Nanobody design against a DUF469 domain-containing protein from Alteromonadales

A helical glutamate, held by the backbone of the nanobody's CDR2 loop, was the most distinctive residue of the site on this DUF469 domain-containing protein. All structures and outcomes here were computed rather than measured, and every statement about binding rests on a predicted score for the interface.

Target sequence: MNSTKNRRLRKKLYLDEFAMLGFEFSCTLNAKNSDDFDSLLSQLVDVVESRELSMGGGGDKTLFTAFICSDHRYKSATNEDLEAIIAWLDANEAIDNVTVGKLIDANYGI

Starting nanobody, numbered sequentially along the chain: QVQLQESGGGLVQAGGSLRVSCAASGRTFDINTMAWFRQAPGKEREFLAAMFEAGVTNYGDSVRGRFTISRDYAKNSVDLQLDGLRPEDTAVYYCAAQEPGYYGRKPDNYAYWGQGTQVTVSS

In silico complex, binder last:
Amino acid sequence: MNSTKNRRLRKKLYLDEFAMLGFEFSCTLNAKNSDDFDSLLSQLVDVVESRELSMGGGGDKTLFTAFICSDHRYKSATNEDLEAIIAWLDANEAIDNVTVGKLIDANYGI
Amino acid sequence: QVQLQESGGGLVQAGGSLRVSCAASGRTFDINTMAWFRQAPGKEREFLAAMFEAGVTNYGDSVRGRFTISRDYAKNSVDLQLDGLRPEDTAVYYCAAQEPGYYGRKPDNYAYWGQGTQVTVSS
């Protein structure tokens, strides 16, 4: 992507080669109680962190929405990361109605 | 439209192996997941394996370790290698594909289906 800003400013603003891409997903968590919900969420966080990713967001058990991005500055989540997270969600019987957005800029994509 | 064509079914002895293939034609795939299901007489369709667009795979519990999903780039197909076959693996094997942005292991999560290929395992 072309930019009129010098490299130092592009890096400060997370532009062009310094952009960080992530993805959003949503699902239904069919947890039976708060302990079950916490366990399920903890497992999800473990999977996300095992790929050097971070997760933000939340919601209730009927609609859980999260945004996933790299936990390293100037790195992006990949389509492989997206697919690994979705495969984990798909394999869990307590999780339904999984939808996922494409990779977008974590700072300027809305 | 996407059209799916299975091939490679047949008769095989228990303990044997078979490879089924699924070729997709029509509109190009961008992020479609392709999967294999099977259906024995009187039973519901059972999820076996999925291949995501970037190459991640997912397996059903009943076939994990015996079946292997792979992509054949030369044939532009998604294949399922069936090893250690048993008489209870006898079924019609179906290829299926998801529209972009849809996920899940249930048949209702898949928009496109092939006609199926019969696999019969003799004892």

That glutamate was the target's Glu83, which hydrogen bonded to the backbone of binder residues Glu53, Ala54 and Val56. Binder Phe52 and Asn58 lay against the same helix. CDR3 covered the helix's far end and the loop beyond it, reaching the target's Ile86, Asp90, Ala91 and Val100, and binder Lys106 formed a salt bridge with target Asp96. Each variant carried one binder mutation and was compared with the current lead, initially this starting design.

1. Tyr102Ile ranked better and became the current lead. Neither the tyrosine nor the isoleucine at this CDR3 position made steady contact with the target, so the contacts did not explain the gain. A smaller, branched side chain may have influenced the shape of the loop.

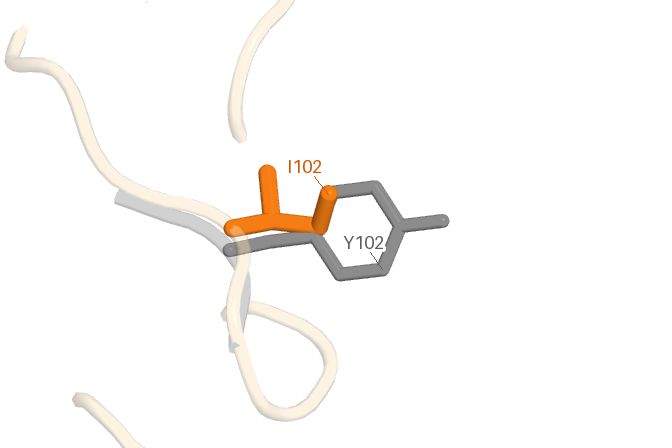
Tyr102Ile, with no target residue near enough to draw; close-ups show the old side chain in gray, the new one in orange and any target residues in blue. These views use one predicted model apiece and draw its polar contacts as dashes; the text follows the consensus of the predictions, so the two can differ.

2. Tyr103Trp was predicted to bind more weakly and was set aside. The tyrosine in CDR3 rested on the target's Ile86 and Val100, and tryptophan kept both while also reaching Thr99. Touching more of the target brought no benefit, perhaps because a broad, rigid ring fitted poorly between the helix and the loop.

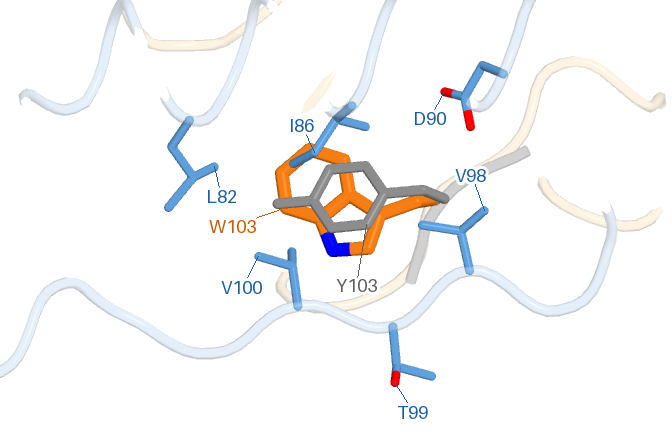
Tyr103Trp beside target residues including Ile86, Thr99 and Val100.

3. Asn58Trp ranked far worse, leaving the current lead in place. The asparagine in CDR2 lay against the target's Ala87 and hydrogen bonded to its backbone. With tryptophan, the complex could not be modelled with confidence. A large ring plausibly could not replace a compact amide so close to the helix.

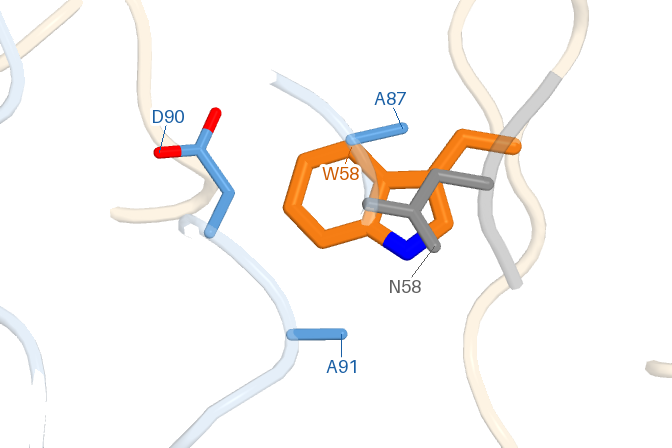
Asn58Trp with target residues Ala87, Asp90 and Ala91.

4. Arg105Val was expected to hurt binding and was not kept. Arginine in CDR3 extended across the target's Asp90 and Ala91, whereas valine touched only Asp90. The shorter side chain apparently lacked the reach, and it also removed a positive charge from beside an acidic residue.

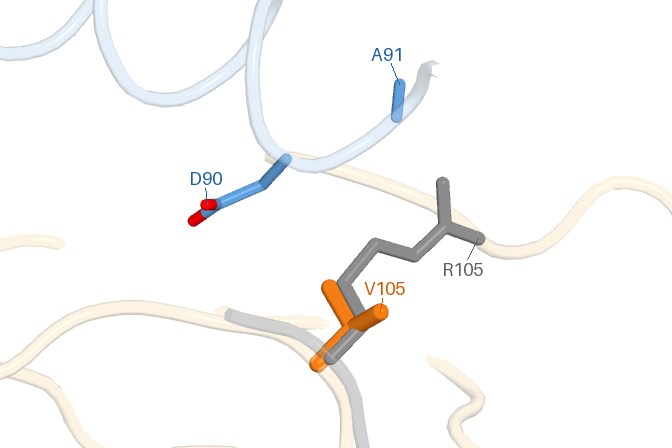
Arg105Val with target residues Asp90 and Ala91.

5. Arg105Ile was inferior by the score, so arginine stayed. Like valine, isoleucine kept the contact with the target's Asp90 and lost Ala91. An extra carbon did not repair the loss, which suggested that length, charge or both mattered more here than hydrophobic character.

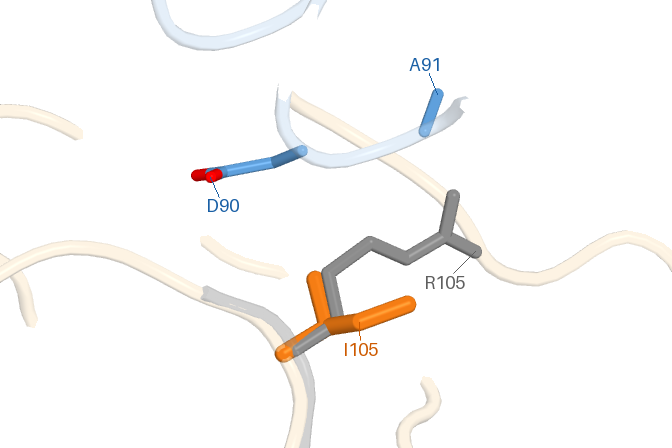
Arg105Ile with target residues Asp90 and Ala91.

6. Val56Ile ranked about the same, and the current lead was retained. Valine in CDR2 touched the target's Glu80 and Glu83, with its backbone hydrogen bonded to Glu83. Isoleucine preserved all of this and extended to Ala84. In this background the added methylene seemed to be tolerated without contributing anything useful.

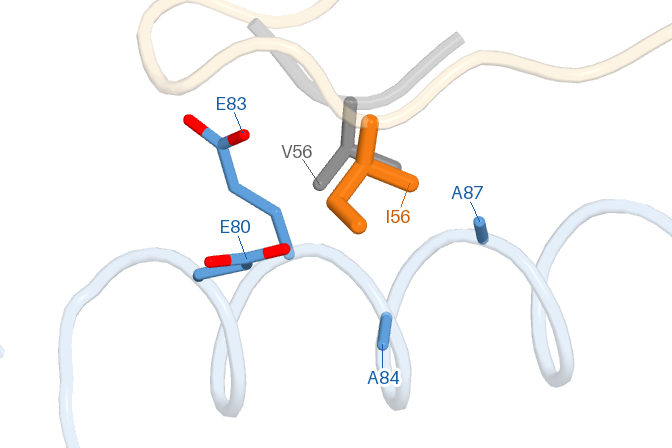
Val56Ile with target residues Glu80, Glu83, Ala84 and Ala87.

7. With Glu53Thr, predicted binding weakened, and the mutation was dropped. Both residues hydrogen bonded to the target's Glu83 through the backbone, so the contacts offered no explanation. Removing a negative charge near an acidic helix might have seemed attractive, but a branched threonine may have been less suited to this turn of CDR2.

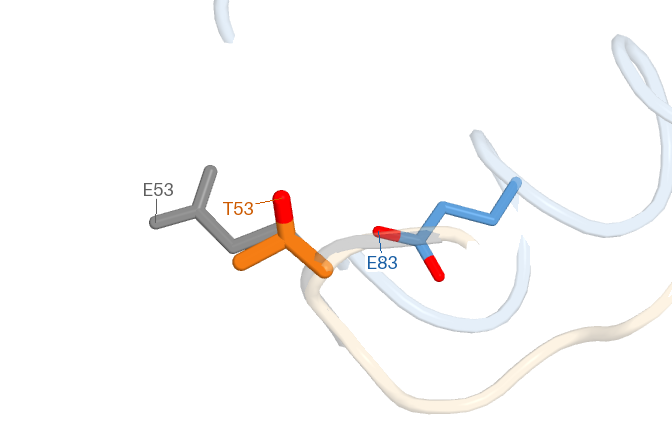
Glu53Thr next to the target's Glu83.

8. Gly104Lys ranked far worse and was discarded. The glycine in CDR3 hydrogen bonded through its backbone to the target's Asp90, and the lysine variant yielded no reliable arrangement of the two proteins. Although lysine complements aspartate in charge, the close backbone approach may have left no room for a side chain.

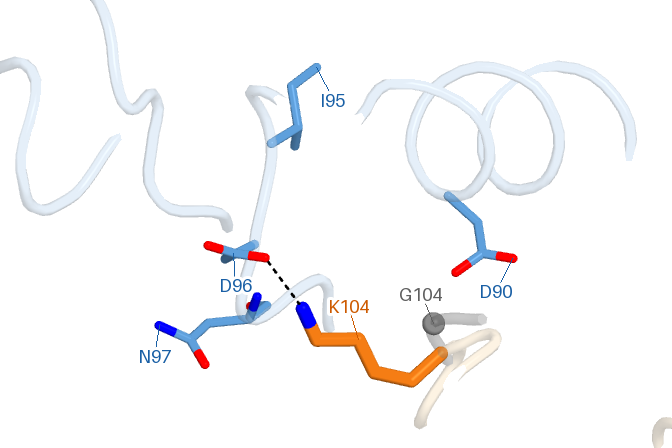
Gly104Lys with target residues Asp90, Ile95, Asp96 and Asn97.

9. Ala54Leu was predicted to bind more weakly, so alanine remained. Alanine touched the target's Asn79 and Glu83 and made a backbone hydrogen bond to Glu83. Leucine retained these interactions and added Glu80. All of these neighbours were polar, and covering them with a larger hydrocarbon may have cost them favorable contact with water.

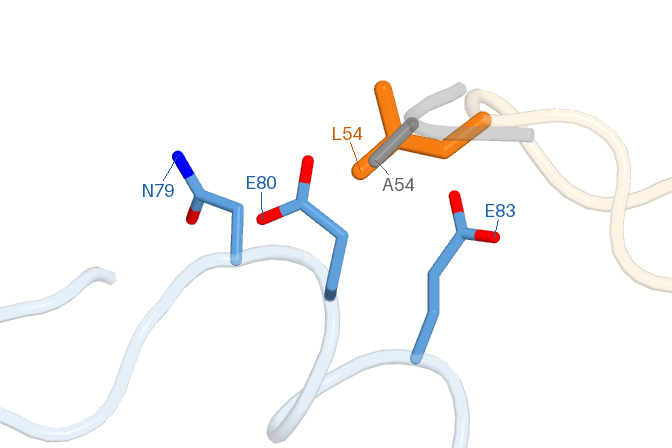
Ala54Leu with target residues Asn79, Glu80 and Glu83.

10. Tyr103Lys ranked far better and became the current lead, joining Tyr102Ile. Lysine kept the tyrosine's contacts with the target's Ile86 and Val100, added packing against Val98, and formed a backbone-to-backbone hydrogen bond with Val98. Binder Gly101 also gained a backbone-to-backbone bond, with the target's Val100. The slender, flexible side chain probably let CDR3 settle against the target's main chain while its methylenes still covered the hydrophobic patch. That reading also fitted the poorer result with bulky tryptophan. No salt bridge appeared for this lysine, so the role of its charge was unclear.

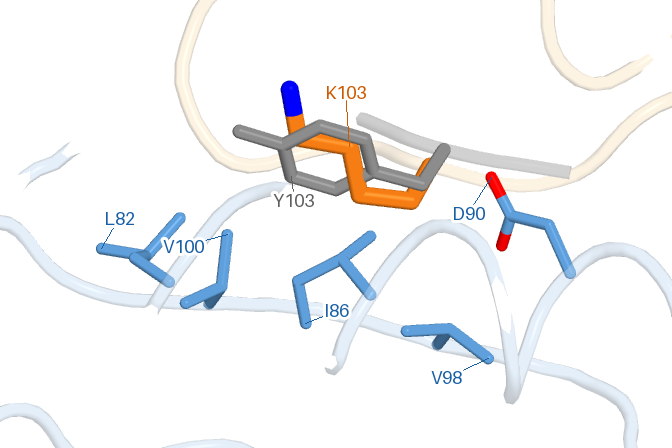
Tyr103Lys beside target residues including Ile86, Val98 and Val100.

11. Asn58Arg was far inferior by the score and was not adopted. Asparagine had hydrogen bonded to the backbone of the target's Ala87 and packed against that residue, while arginine left the binding geometry uncertain. Arginine can donate hydrogen bonds too, but it was probably too long for a partner this near.

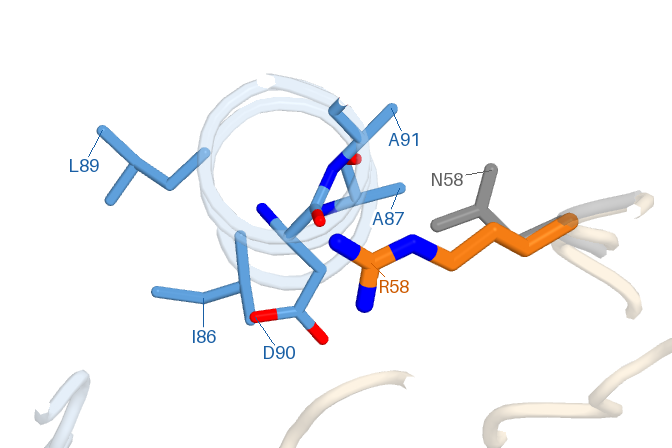
Asn58Arg laid onto the earlier design's pose, with target residues including Ala87, Asp90 and Ala91.

12. Gly104Ser was expected to hurt binding greatly, and glycine was kept. No dependable model of the complex emerged, so the fate of the backbone bond to the target's Asp90 could not be judged. That even serine fared so badly suggested either very little space or a backbone conformation that only glycine adopts easily.

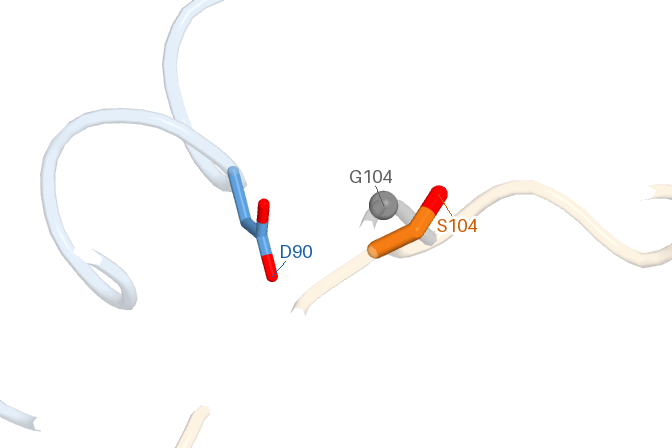
Gly104Ser laid onto the earlier design's pose, beside the target's Asp90.

13. Phe52Tyr was predicted to bind more tightly and was carried forward with Tyr102Ile and Tyr103Lys as the current lead. The ring in CDR2 still lay across the target's Glu83, Ile86 and Ala87, and the tyrosine added a hydrogen bond to Asp90. The gain most likely came from the new hydroxyl, which found a polar partner without sacrificing the existing packing.

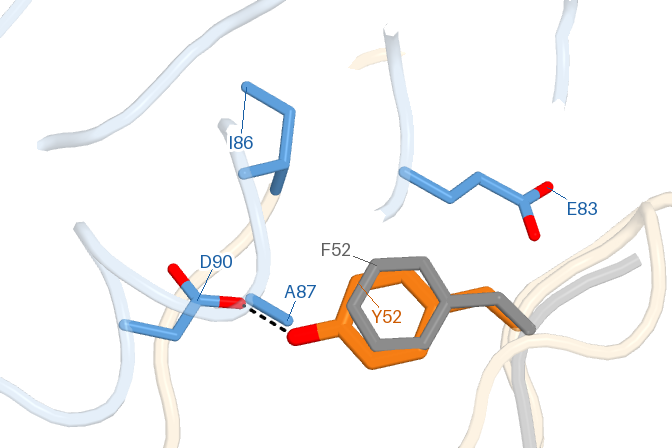
Phe52Tyr with target residues Glu83, Ile86, Ala87 and Asp90.

14. Gly104Leu ranked far worse and left the current lead unchanged. Where glycine had offered its backbone to the target's Asp90, leucine gave no trustworthy placement of the nanobody. A hydrophobic side chain thus did no better than a charged or small polar one, pointing to a constraint of space or loop shape.

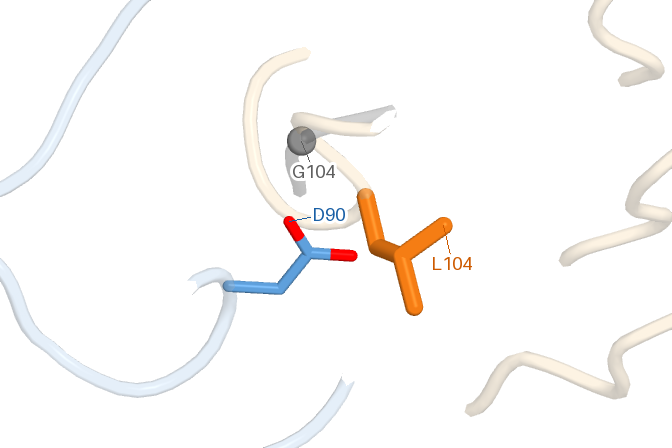
Gly104Leu laid onto the earlier design's pose, beside the target's Asp90.

15. Val56Ile, this time in a lead carrying Lys103 and Tyr52, was predicted to bind much more weakly and was rejected. Isoleucine matched valine's packing and backbone hydrogen bond with the target's Glu83, but binder Tyr52 lost its contact with target Ile86. The extra bulk may have shifted CDR2 on the helix, though that loss alone hardly explained so large a drop. A mutation that was neutral in variant 6 had become costly in a different background.

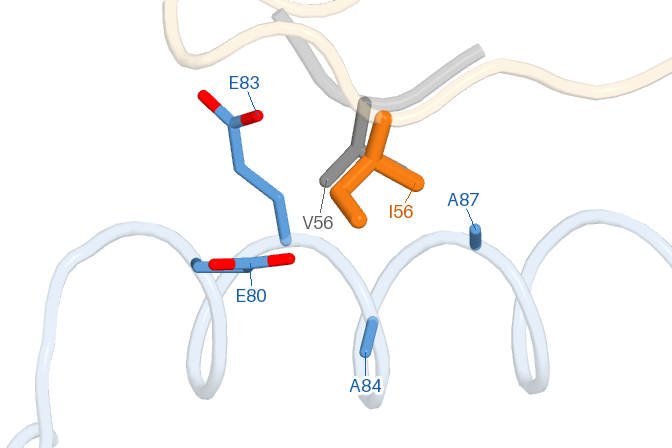
Val56Ile with target residues Glu80, Glu83, Ala84 and Ala87.

16. For Gly104Arg the ranking was far worse, and glycine again stayed. The variant produced no convincing complex to compare with glycine's backbone bond to the target's Asp90. As with lysine, a charge that suited the aspartate evidently could not make up for adding a side chain here.

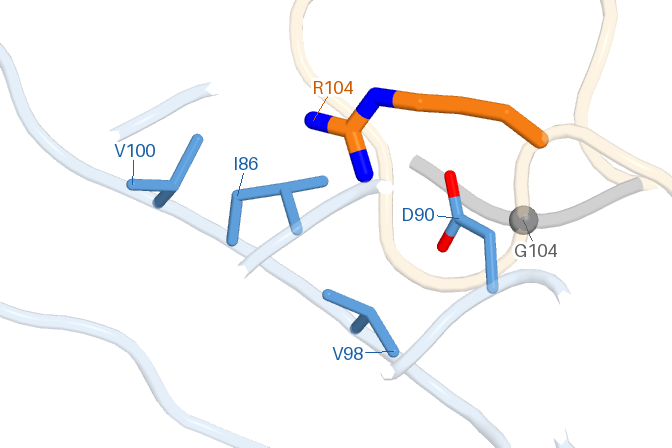
Gly104Arg laid onto the earlier design's pose, with target residues Ile86, Asp90, Val98 and Val100.

17. Asn58Trp, now made in the updated lead, was far inferior by the score and was not retained. This time the tryptophan could be placed, and it rested on the target's Asp90 and Ala91. Asparagine's packing on Ala87 and its hydrogen bond to that residue's backbone were both gone. The new surface contact appeared to be a poor exchange for a short, well-aimed polar interaction.

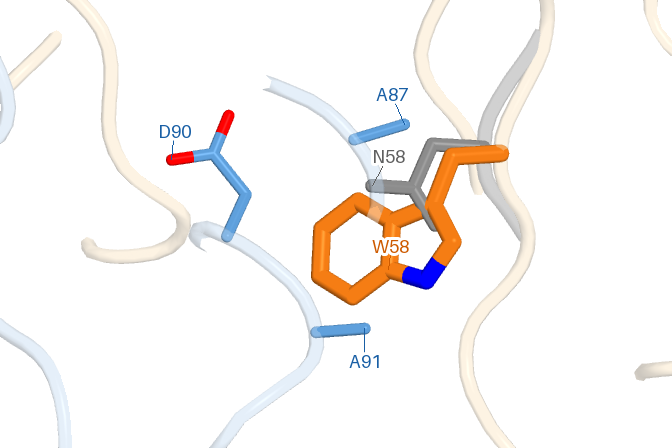
Asn58Trp with target residues Ala87, Asp90 and Ala91.

The best design overall was variant 13, Phe52Tyr + Tyr102Ile + Tyr103Lys. It ranked far better than the starting nanobody, and its interface was predicted with confidence.

Final nanobody: QVQLQESGGGLVQAGGSLRVSCAASGRTFDINTMAWFRQAPGKEREFLAAMYEAGVTNYGDSVRGRFTISRDYAKNSVDLQLDGLRPEDTAVYYCAAQEPGIKGRKPDNYAYWGQGTQVTVSS

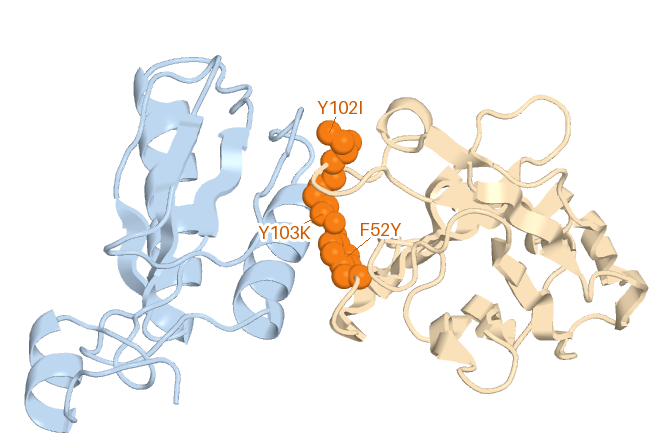
The whole final complex, with the target in pale blue, the binder in pale orange and the side chains that differ from the start as orange spheres.

The predictions favored a binder that brought its backbone close to this acidic site. The target's Glu83 was held by the main chain of binder residues 53 to 56, where glutamate at 53, a small alanine at 54 and valine at 56 were the best choices among those tried. Along the helix, tyrosine at binder position 52 combined aromatic packing with a hydrogen bond to the target's Asp90, and a compact asparagine at 58 reached the backbone of target Ala87.

In CDR3, the predictions favored glycine at 104 against the target's Asp90, and a long, slender lysine at 103 over target Ile86, Val98 and Val100, accompanied by backbone pairing from binder residues 101 and 103. Arginine at 105 was preferred for spanning the target's Asp90 and Ala91. Isoleucine at 102 was expected to help despite having no steady contact, while the salt bridge from binder Lys106 to target Asp96 was present in both the starting and final designs but never tested.

The changes to avoid, by these predictions, were any side chain at binder position 104, large residues at 58, branched hydrophobic residues at 105, threonine at 53, and added bulk at 54, 56 or 103. Extra contact area alone was not rewarded, whereas new hydrogen bonds that preserved the existing packing accompanied better predicted binding.